The surface that this nanobody covered was a stretch of β-strand flanked by helices, on the homolog to phage PhiH1 repressor protein from Halobacterium hubeiense. It offered a tyrosine, several leucines and accessible backbone, with charged side chains around them. All structures and outcomes described here were computed, and none was verified in the laboratory.

Target sequence: MAERVPWLRPVDYDILEWLSRHDDVEEGFRVTPSTISANLDYHSRYISERTKKLAKAGFLYRLDGPKYRLTDLGRKLLDSNLSEDDVPPEPSPDSE

Starting nanobody: EVQLVESGGGLVQAGGSLRLSCVASGITVRTYILAWYRQPPGNERDWVATIWRDERLYADSVKGRFTVSRDNAKNTLYLQMNSLEPEDTATYYCWDQFNDIWGQGTLVTVSS

Predicted structure:
Amino acid sequence: MAERVPWLRPVDYDILEWLSRHDDVEEGFRVTPSTISANLDYHSRYISERTKKLAKAGFLYRLDGPKYRLTDLGRKLLDSNLSEDDVPPEPSPDSE
Amino acid sequence: EVQLVESGGGLVQAGGSLRLSCVASGITVRTYILAWYRQPPGNERDWVATIWRDERLYADSVKGRFTVSRDNAKNTLYLQMNSLEPEDTATYYCWDQFNDIWGQGTLVTVSS
């Protein structure tokens, strides 16, 4: 049975699933929090906060801009394929 | 405490090659998301490359010329830079995505 990540919120799954639907378009696919917010029913500040947290946990790469791209760990989460060793602890809050 | 120390920068002619190193302590290069950024004089920091597990990602401007790699035994991240151009002139930094920690940087100057 795949491991659970108890600190994740519904918005986090929405972000990861949205990115997953676009992930196979081209190597190097990555998007800003604003683009994600424009496509999901959440405020852009909330998306920005959650994408930072997801990146600190290893579910997203934070790249230029910042733009975000799904990691292999993020794909494992969506596929219900996390092992015990994969489960990240909740990241500490940032002042930004 | 996490520290990242870059080295290997210097002056090189256009068309030349240079290898940068980033020695890590307090983390392991094997398991952390690590990246190279560069800051050209008077400009913003630009993403260059990222490495994690089996994935290597590159900015379009450096694809085919730069290669990111690591040596787990030496706990060191590398950036191999080939076919250098004057536009590659910058201070190069390594970055730890999990801890949001930057190195001090190493200056690369590419002369025409």
């Amino acid at each position: 049975m795949a491991e659970r990540v108890p600190w994740l919120r519904p918005v986090d799954y929405d972000i990861l699933e949205w990115l997953s639907r676009h992930d196979d378009v081209e190597e190097g696919f990555r998007v800003t929090p604003s683009t994600i917010s424009a496509n999901l029913d959440y405020h852009s500040r909330y998306i920005s906060e959650r994408t930072k947290k997801l990146a600190k946990a290893g579910f997203l790469y934070r790249l230029d801009g910042p733009k975000y791209r799904l990691t292999d760990l993020g794909r494992k989460l969506l596929d219900s394929n996390l092992s015990e060793d994969d489960v990240p602890p909740e990241p500490s809050p940032d002042s930004e | 405490e996490v520290q990242l120390v870059e080295s290997g920068g210097g002056l090189v002619q256009a068309g030349g090659s240079l290898r940068l190193s980033c020695v890590a302590s307090g983390i392991t290069v094997r398991t952390y998301i690590l990246a190279w950024y560069r800051q050209p004089p008077g400009n913003e920091r630009d993403w260059v490359a990222t490495i994690w597990r089996d994935e290597r990602l590159y900015a379009d401007s450096v694809k085919g010329r730069f290669t990111v790699s690591r040596d787990n035994a030496k706990n060191t991240l590398y950036l191999q830079m080939n076919s250098l151009e004057p536009e590659d002139t910058a201070t190069y930094y390594c970055w730890d995505q999990f801890n949001d920690i930057w190195g001090q940087g190493t200056l690369v100057t590419v002369s025409s």

Residues are numbered sequentially along each chain, not by an antibody scheme, and every mutation refers to the binder.

In the starting model, target Tyr61 was surrounded by the binder's three binding loops: Ile33 from CDR1, Thr50, Trp52, Glu55 and Leu57 from CDR2, and Gln97 from CDR3. The binder's framework residue Trp47 lay against target Arg30, Leu63 and Asp64, and its Trp95 against target Arg62. Each design made one mutation in the incumbent, the best sequence up to that point, and was compared with it.

## Design 1: position 98

The mutation p.Phe98Trp, in CDR3, ranked lower than the starting nanobody and was dropped. Phenylalanine had rested on target Gly58. The larger indole spread over target Lys56, Ala57, Gly58 and Pro89 and hydrogen-bonded to the Lys56 backbone. Elsewhere, binder Arg53 gained a salt bridge to target Asp86, while binder Trp47 left target Arg30. The contacts gave no clear reason for the loss, but showed that touching more of the target need not help.

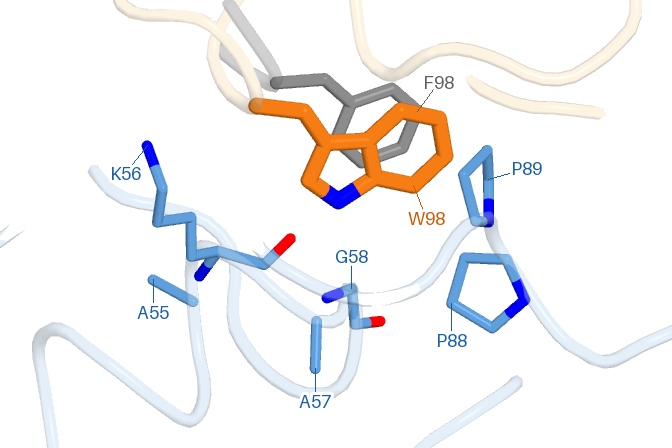
Close-up of p.Phe98Trp, with the old side chain in gray, the new one in orange and target residues, including Lys56, Gly58 and Pro89, in blue. Only one of the repeated predictions is pictured each time, with dashes for its possible hydrogen bonds; only those that persist from model to model count as bonds in the text.

## Design 2: position 52

In CDR2, p.Trp52Phe brought a predicted gain and became the incumbent. Both rings lay against target Tyr61, Thr71 and Leu73, so the smaller one may simply have fitted more comfortably. Binder Arg53 also paired with target Asp86, and binder Asp100 no longer sat near the like charge of target Asp94. Both shifts had appeared in the previous design too, so they could not by themselves explain the gain.

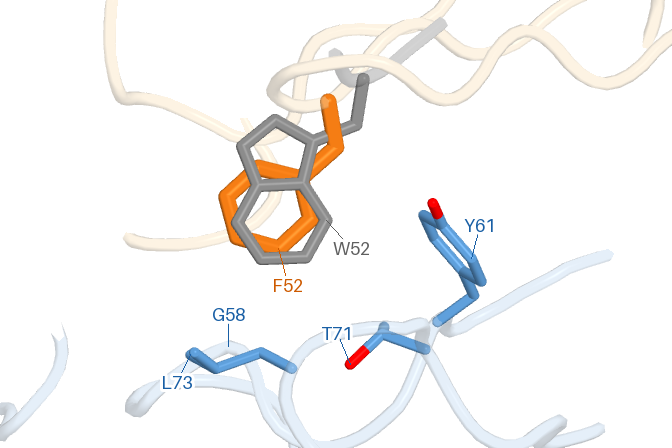
The mutation p.Trp52Phe beside target Tyr61, Thr71 and Leu73.

## Design 3: position 100

The predicted effect of p.Asp100Arg was strongly negative, and the incumbent stood. The CDR3 aspartate had formed a salt bridge with target Arg62; with arginine, the nanobody could not be placed reliably on the target. Turning an attractive pair into neighboring positive charges was a plausible cause.

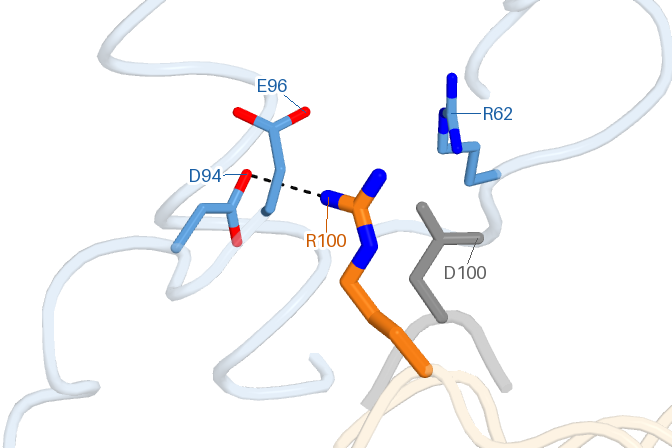
Target Arg62, Asp94 and Glu96 around p.Asp100Arg.

## Design 4: position 57

With p.Leu57Arg, the nanobody was far less likely to bind, by the model, so leucine stayed. This CDR2 residue had covered target Tyr61 and Leu63, and the variant yielded no trustworthy complex. A charged group is costly to remove from water, which probably made arginine a poor match for this largely nonpolar patch.

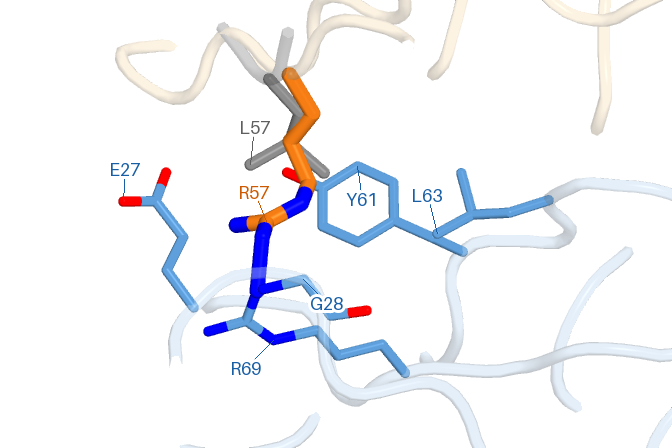
The site of p.Leu57Arg, with target Tyr61, Leu63 and Arg69.

## Design 5: position 55

The CDR2 mutation p.Glu55Phe produced a large predicted loss and was discarded. Glutamate had leaned on target Tyr61 and Asp72, hydrogen-bonded to Tyr61 and the Asp72 backbone, and formed a salt bridge with target Arg75. The variant's position on the target was uncertain. Although the glutamate sat near the negative charge of Asp72, its polar bonds apparently outweighed that repulsion.

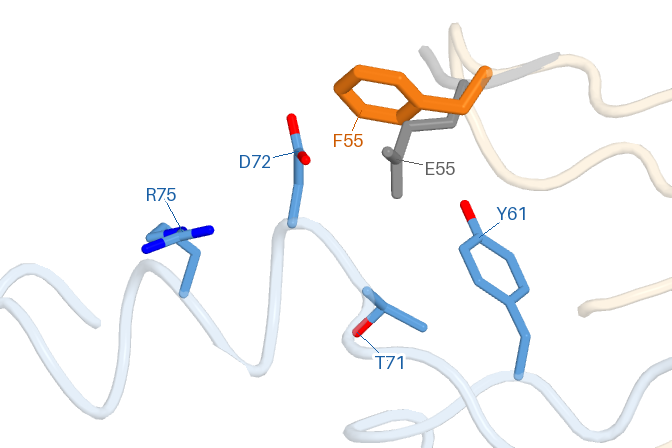
A view of p.Glu55Phe with target Tyr61, Asp72 and Arg75.

## Design 6: position 97

The design carrying p.Gln97Met ranked far lower and was not kept. From CDR3, glutamine had hydrogen-bonded to the backbone of target Ala55, Leu60 and Arg62 while lying along Tyr61 and Arg62. No dependable binding mode emerged with methionine. It has a similar length but lacks the amide that both donates and accepts hydrogen bonds, suggesting that filling the space was not enough.

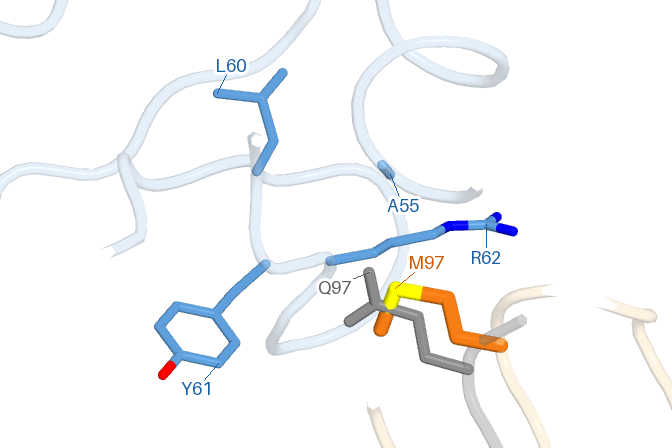
Target Ala55, Leu60, Tyr61 and Arg62 beside p.Gln97Met.

## Design 7: position 33

After p.Ile33Phe, in CDR1, the nanobody was expected to be a weaker binder, and isoleucine was retained. Isoleucine had touched target Gly58 and Tyr61. Phenylalanine kept those neighbors and added target Leu60 and Thr71, but its rigid ring may have crowded a space that was already adequately filled.

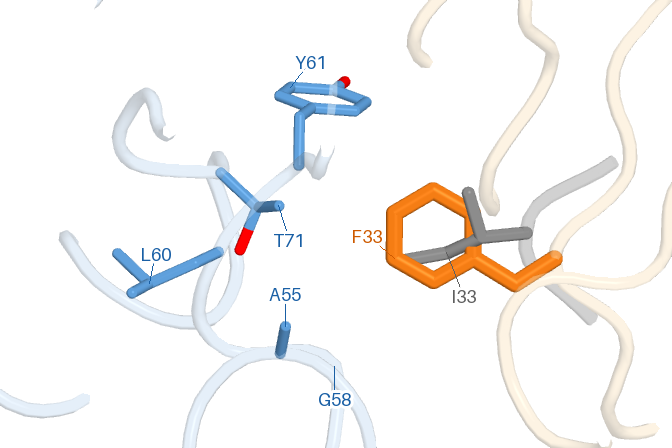
The mutation p.Ile33Phe among target Gly58, Leu60, Tyr61 and Thr71.

## Design 8: position 55

Introducing p.Glu55Leu had a strongly negative predicted effect, leaving the incumbent unchanged. The model found no convincing arrangement for the complex. Leucine is closer to glutamate in size than phenylalanine is, yet it too cannot reproduce the polar bonds to target Tyr61, Asp72 and Arg75. This pointed to lost chemistry more than to excess bulk.

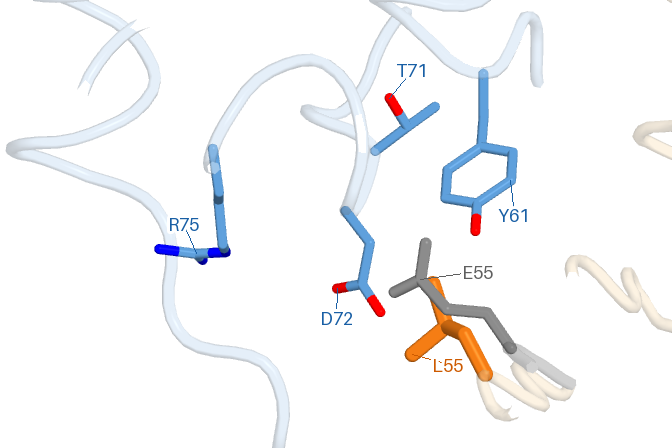
Close-up of p.Glu55Leu with target Tyr61, Asp72 and Arg75.

## Design 9: position 55

The charge reversal p.Glu55Arg ranked far below the incumbent and was set aside. Arginine formed a salt bridge with target Asp72, where glutamate had faced a like charge. However, it gave up the hydrogen bonds and the bridge to target Arg75, and came close to positively charged target Arg69. Complementing one neighbor seemingly cost more than it returned.

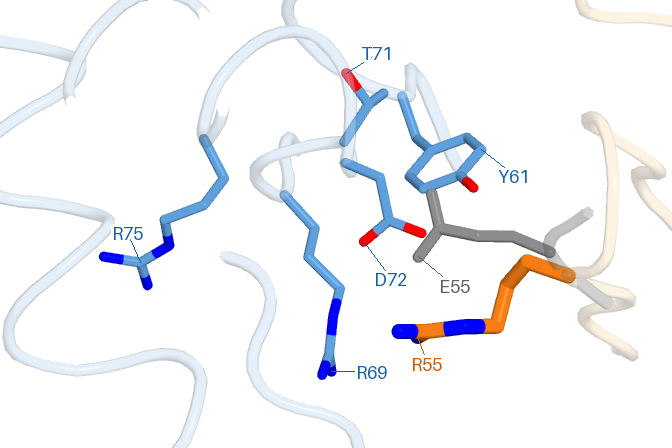
Target Tyr61, Arg69, Asp72 and Arg75 around p.Glu55Arg.

## Design 10: position 55

With p.Glu55Pro came a large predicted loss, so glutamate remained. Proline only grazed target Tyr61 and Asp72 and made none of the former polar bonds, although binder Phe98 picked up a contact with target Ala57. Besides having little reach, proline restricts the backbone, which may have disturbed CDR2.

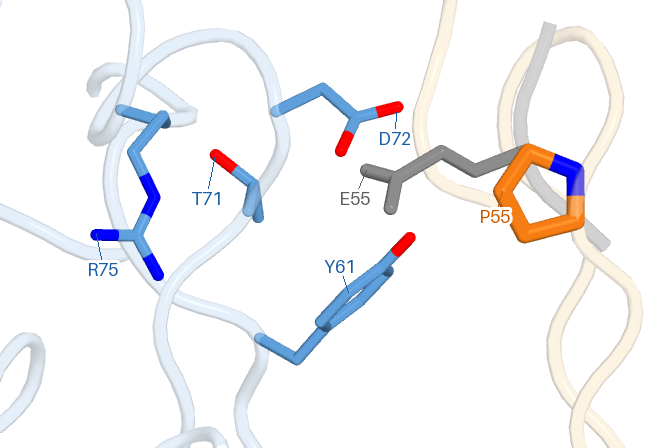
The site of p.Glu55Pro, with target Tyr61, Asp72 and Arg75.

## Design 11: position 52

The mutation p.Phe52Leu made binding much less likely, by the model, and was not carried forward. Leucine still met target Tyr61 and Thr71 but no longer reached Leu73, while binder Phe98 gained a contact with target Ala57. Tryptophan and phenylalanine had both spanned this patch, so a broad aromatic face probably suited it better than a short branched chain.

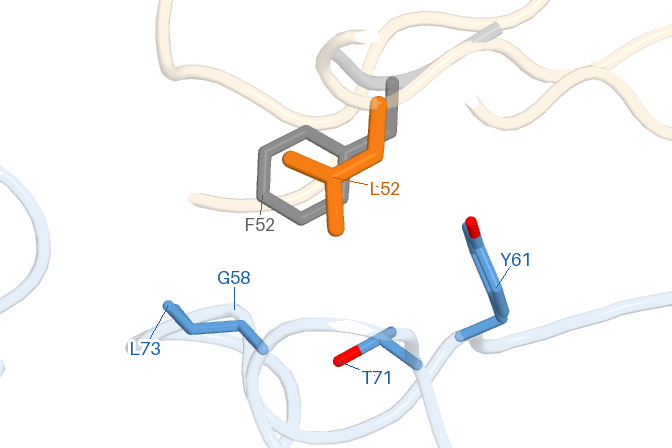
A view of p.Phe52Leu with target Tyr61, Thr71 and Leu73.

## Design 12: position 98

The predicted effect of p.Phe98Ile was about neutral, and the incumbent kept its place. In the incumbent, Phe98 lay against target Lys56 and made a backbone hydrogen bond with it. Isoleucine merely brushed target Ala55, Lys56 and Gly58. Since loosening these contacts made little difference, the phenyl ring probably contributed little.

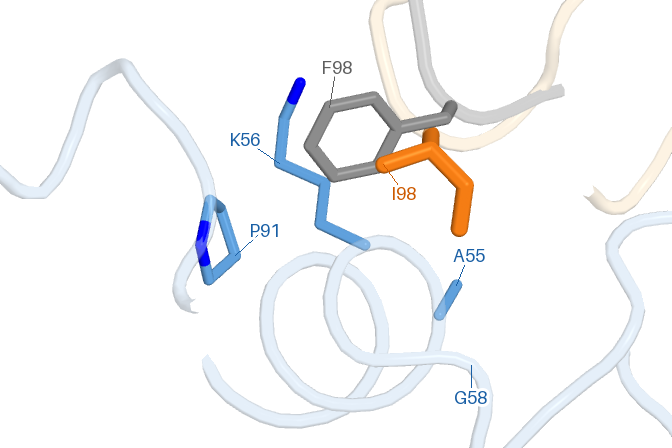
Target Ala55, Lys56 and Gly58 beside p.Phe98Ile.

## Design 13: position 33

The p.Ile33Tyr design was expected to be a much weaker binder and was dropped. Whereas isoleucine had fitted against target Gly58 and Tyr61, tyrosine left the complex poorly defined. Together with the phenylalanine result, this suggested limited room for a ring, and the hydroxyl may have added the cost of burying a polar group.

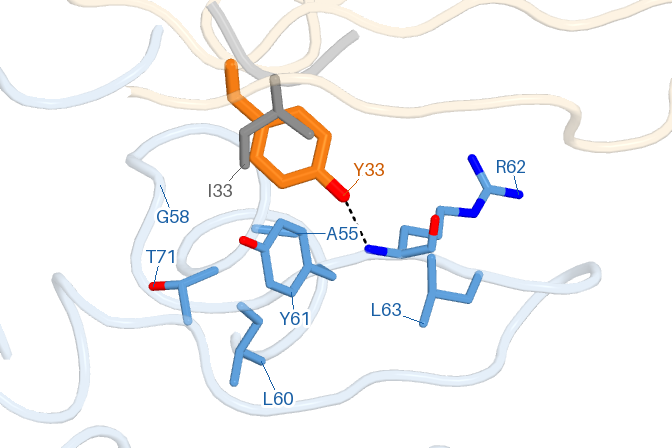
The mutation p.Ile33Tyr among target Gly58, Leu60, Tyr61 and Thr71.

## Design 14: position 57

For p.Leu57Lys the predicted loss was large, and leucine was kept. Its packing against target Tyr61 and Leu63 gave way to a model too uncertain to interpret. Lysine thus echoed arginine: both brought charge to a nonpolar patch, and both might have been repelled by nearby target Arg69.

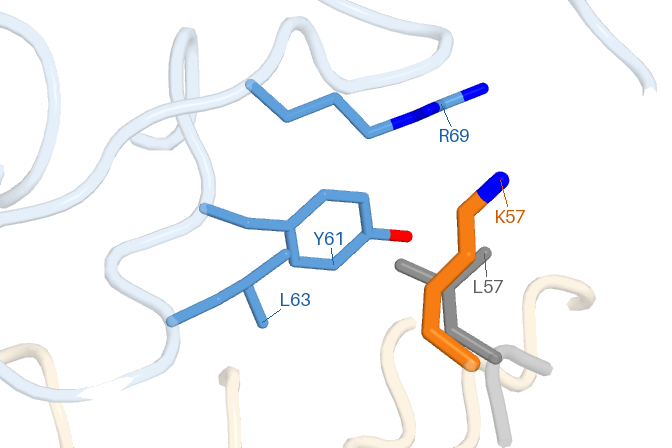
Close-up of p.Leu57Lys with target Tyr61, Leu63 and Arg69.

## Design 15: position 100

The mutation p.Asp100Trp ranked higher and joined Phe52 in a new incumbent. Tryptophan surrendered the salt bridge to target Arg62 and instead settled against target Lys52, Ala55, Lys56 and Arg62. Binder Gln97 shifted its packing from target Arg62 to Ala55 while keeping its hydrogen bonds.

Lysine and arginine carry their charges on long hydrocarbon stems, so a basic patch can also offer a good surface for an aromatic ring. The indole's broad contact probably repaid the lost ion pair, without the repulsion that arginine would have brought to the same position.

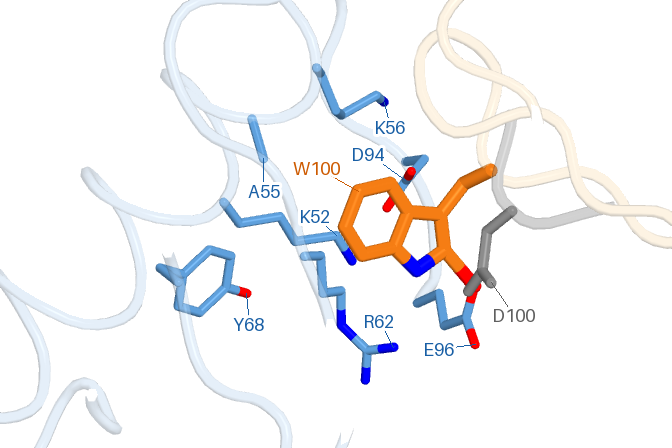
Target Lys52, Ala55, Lys56 and Arg62 around p.Asp100Trp.

## Design 16: position 55

Made in the incumbent that now carried Trp100, p.Glu55Phe had a strongly negative predicted effect and was discarded. Here glutamate had touched and hydrogen-bonded to target Tyr61, whereas phenylalanine rested only on target Asp72. This incumbent lacked the salt bridge to target Arg75, yet replacing glutamate was still costly, which made the bond to Tyr61 the likelier common explanation.

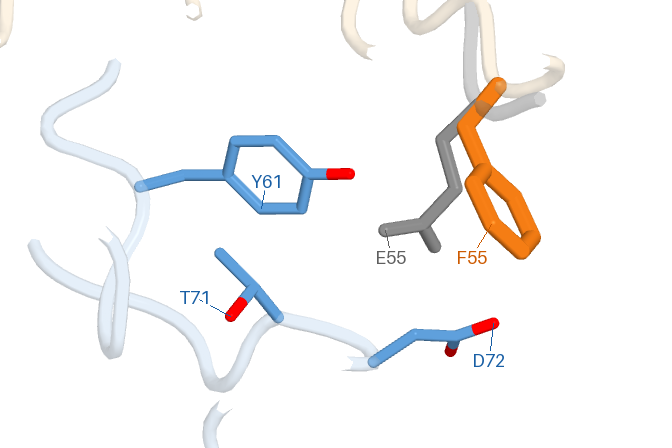
The site of p.Glu55Phe, with target Tyr61, Thr71 and Asp72.

## Design 17: position 97

By the model, p.Gln97Ile left the nanobody far less likely to bind, so glutamine stayed. The variant could not be positioned with confidence. Like methionine, isoleucine had no amide to offer the backbone of target Ala55, Leu60 and Arg62, supporting the inference that those hydrogen bonds anchored CDR3.

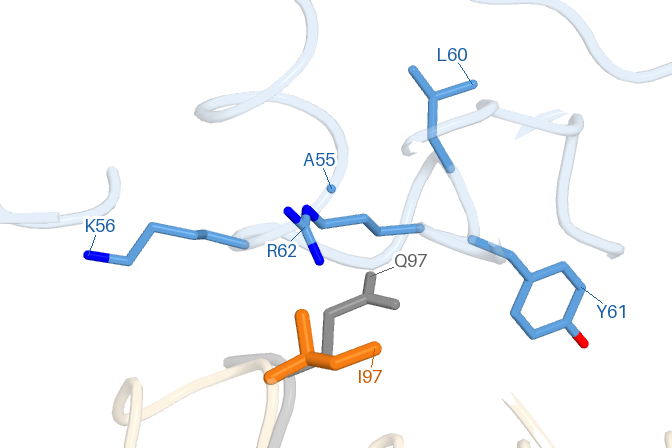
The p.Gln97Ile variant laid onto the incumbent's pose, with target Ala55, Leu60, Tyr61 and Arg62.

## Design 18: position 55

The design with p.Glu55Tyr ranked far lower and was not adopted. Tyrosine lay against target Asp72 and hydrogen-bonded to it, but lost glutamate's hold on target Tyr61. As with arginine, a new bond to Asp72 appeared to be no substitute for the original partner.

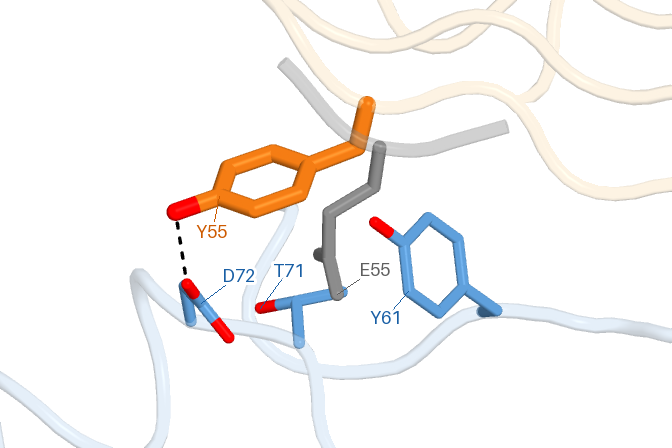
A view of p.Glu55Tyr with target Tyr61, Thr71 and Asp72.

## The resulting nanobody

The best sequence was design 15, which combined p.Trp52Phe with p.Asp100Trp. It ranked far higher than the starting nanobody, and its interface was predicted with confidence.

Final sequence: EVQLVESGGGLVQAGGSLRLSCVASGITVRTYILAWYRQPPGNERDWVATIFRDERLYADSVKGRFTVSRDNAKNTLYLQMNSLEPEDTATYYCWDQFNWIWGQGTLVTVSS

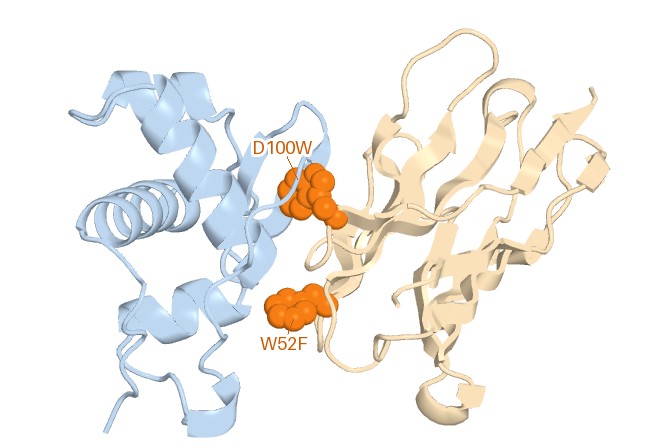
The whole final complex, with the target in pale blue, the binder in pale orange and the changed side chains, Phe52 and Trp100, as orange spheres.

The predictions favored a binder that enclosed target Tyr61 with closely fitted side chains and held on through specific hydrogen bonds. The polar anchors appeared to be binder Glu55, bonded to that tyrosine, and binder Gln97, bonded to the target backbone. Around them, the preferred binder residues were a compact aliphatic isoleucine at 33, a phenyl ring at 52 and a nonpolar leucine at 57. Tryptophan at 100 extended the interface across the target's lysines and Arg62, while position 98 accepted isoleucine about as well as phenylalanine.

The predictions argued against aromatic rings at binder position 33, leucine at 52, tryptophan at 98 and positive charge at 57 or 100. Most consistently, they favored keeping Glu55 and Gln97: every replacement tried brought a large predicted loss, even when it removed an apparent charge repulsion.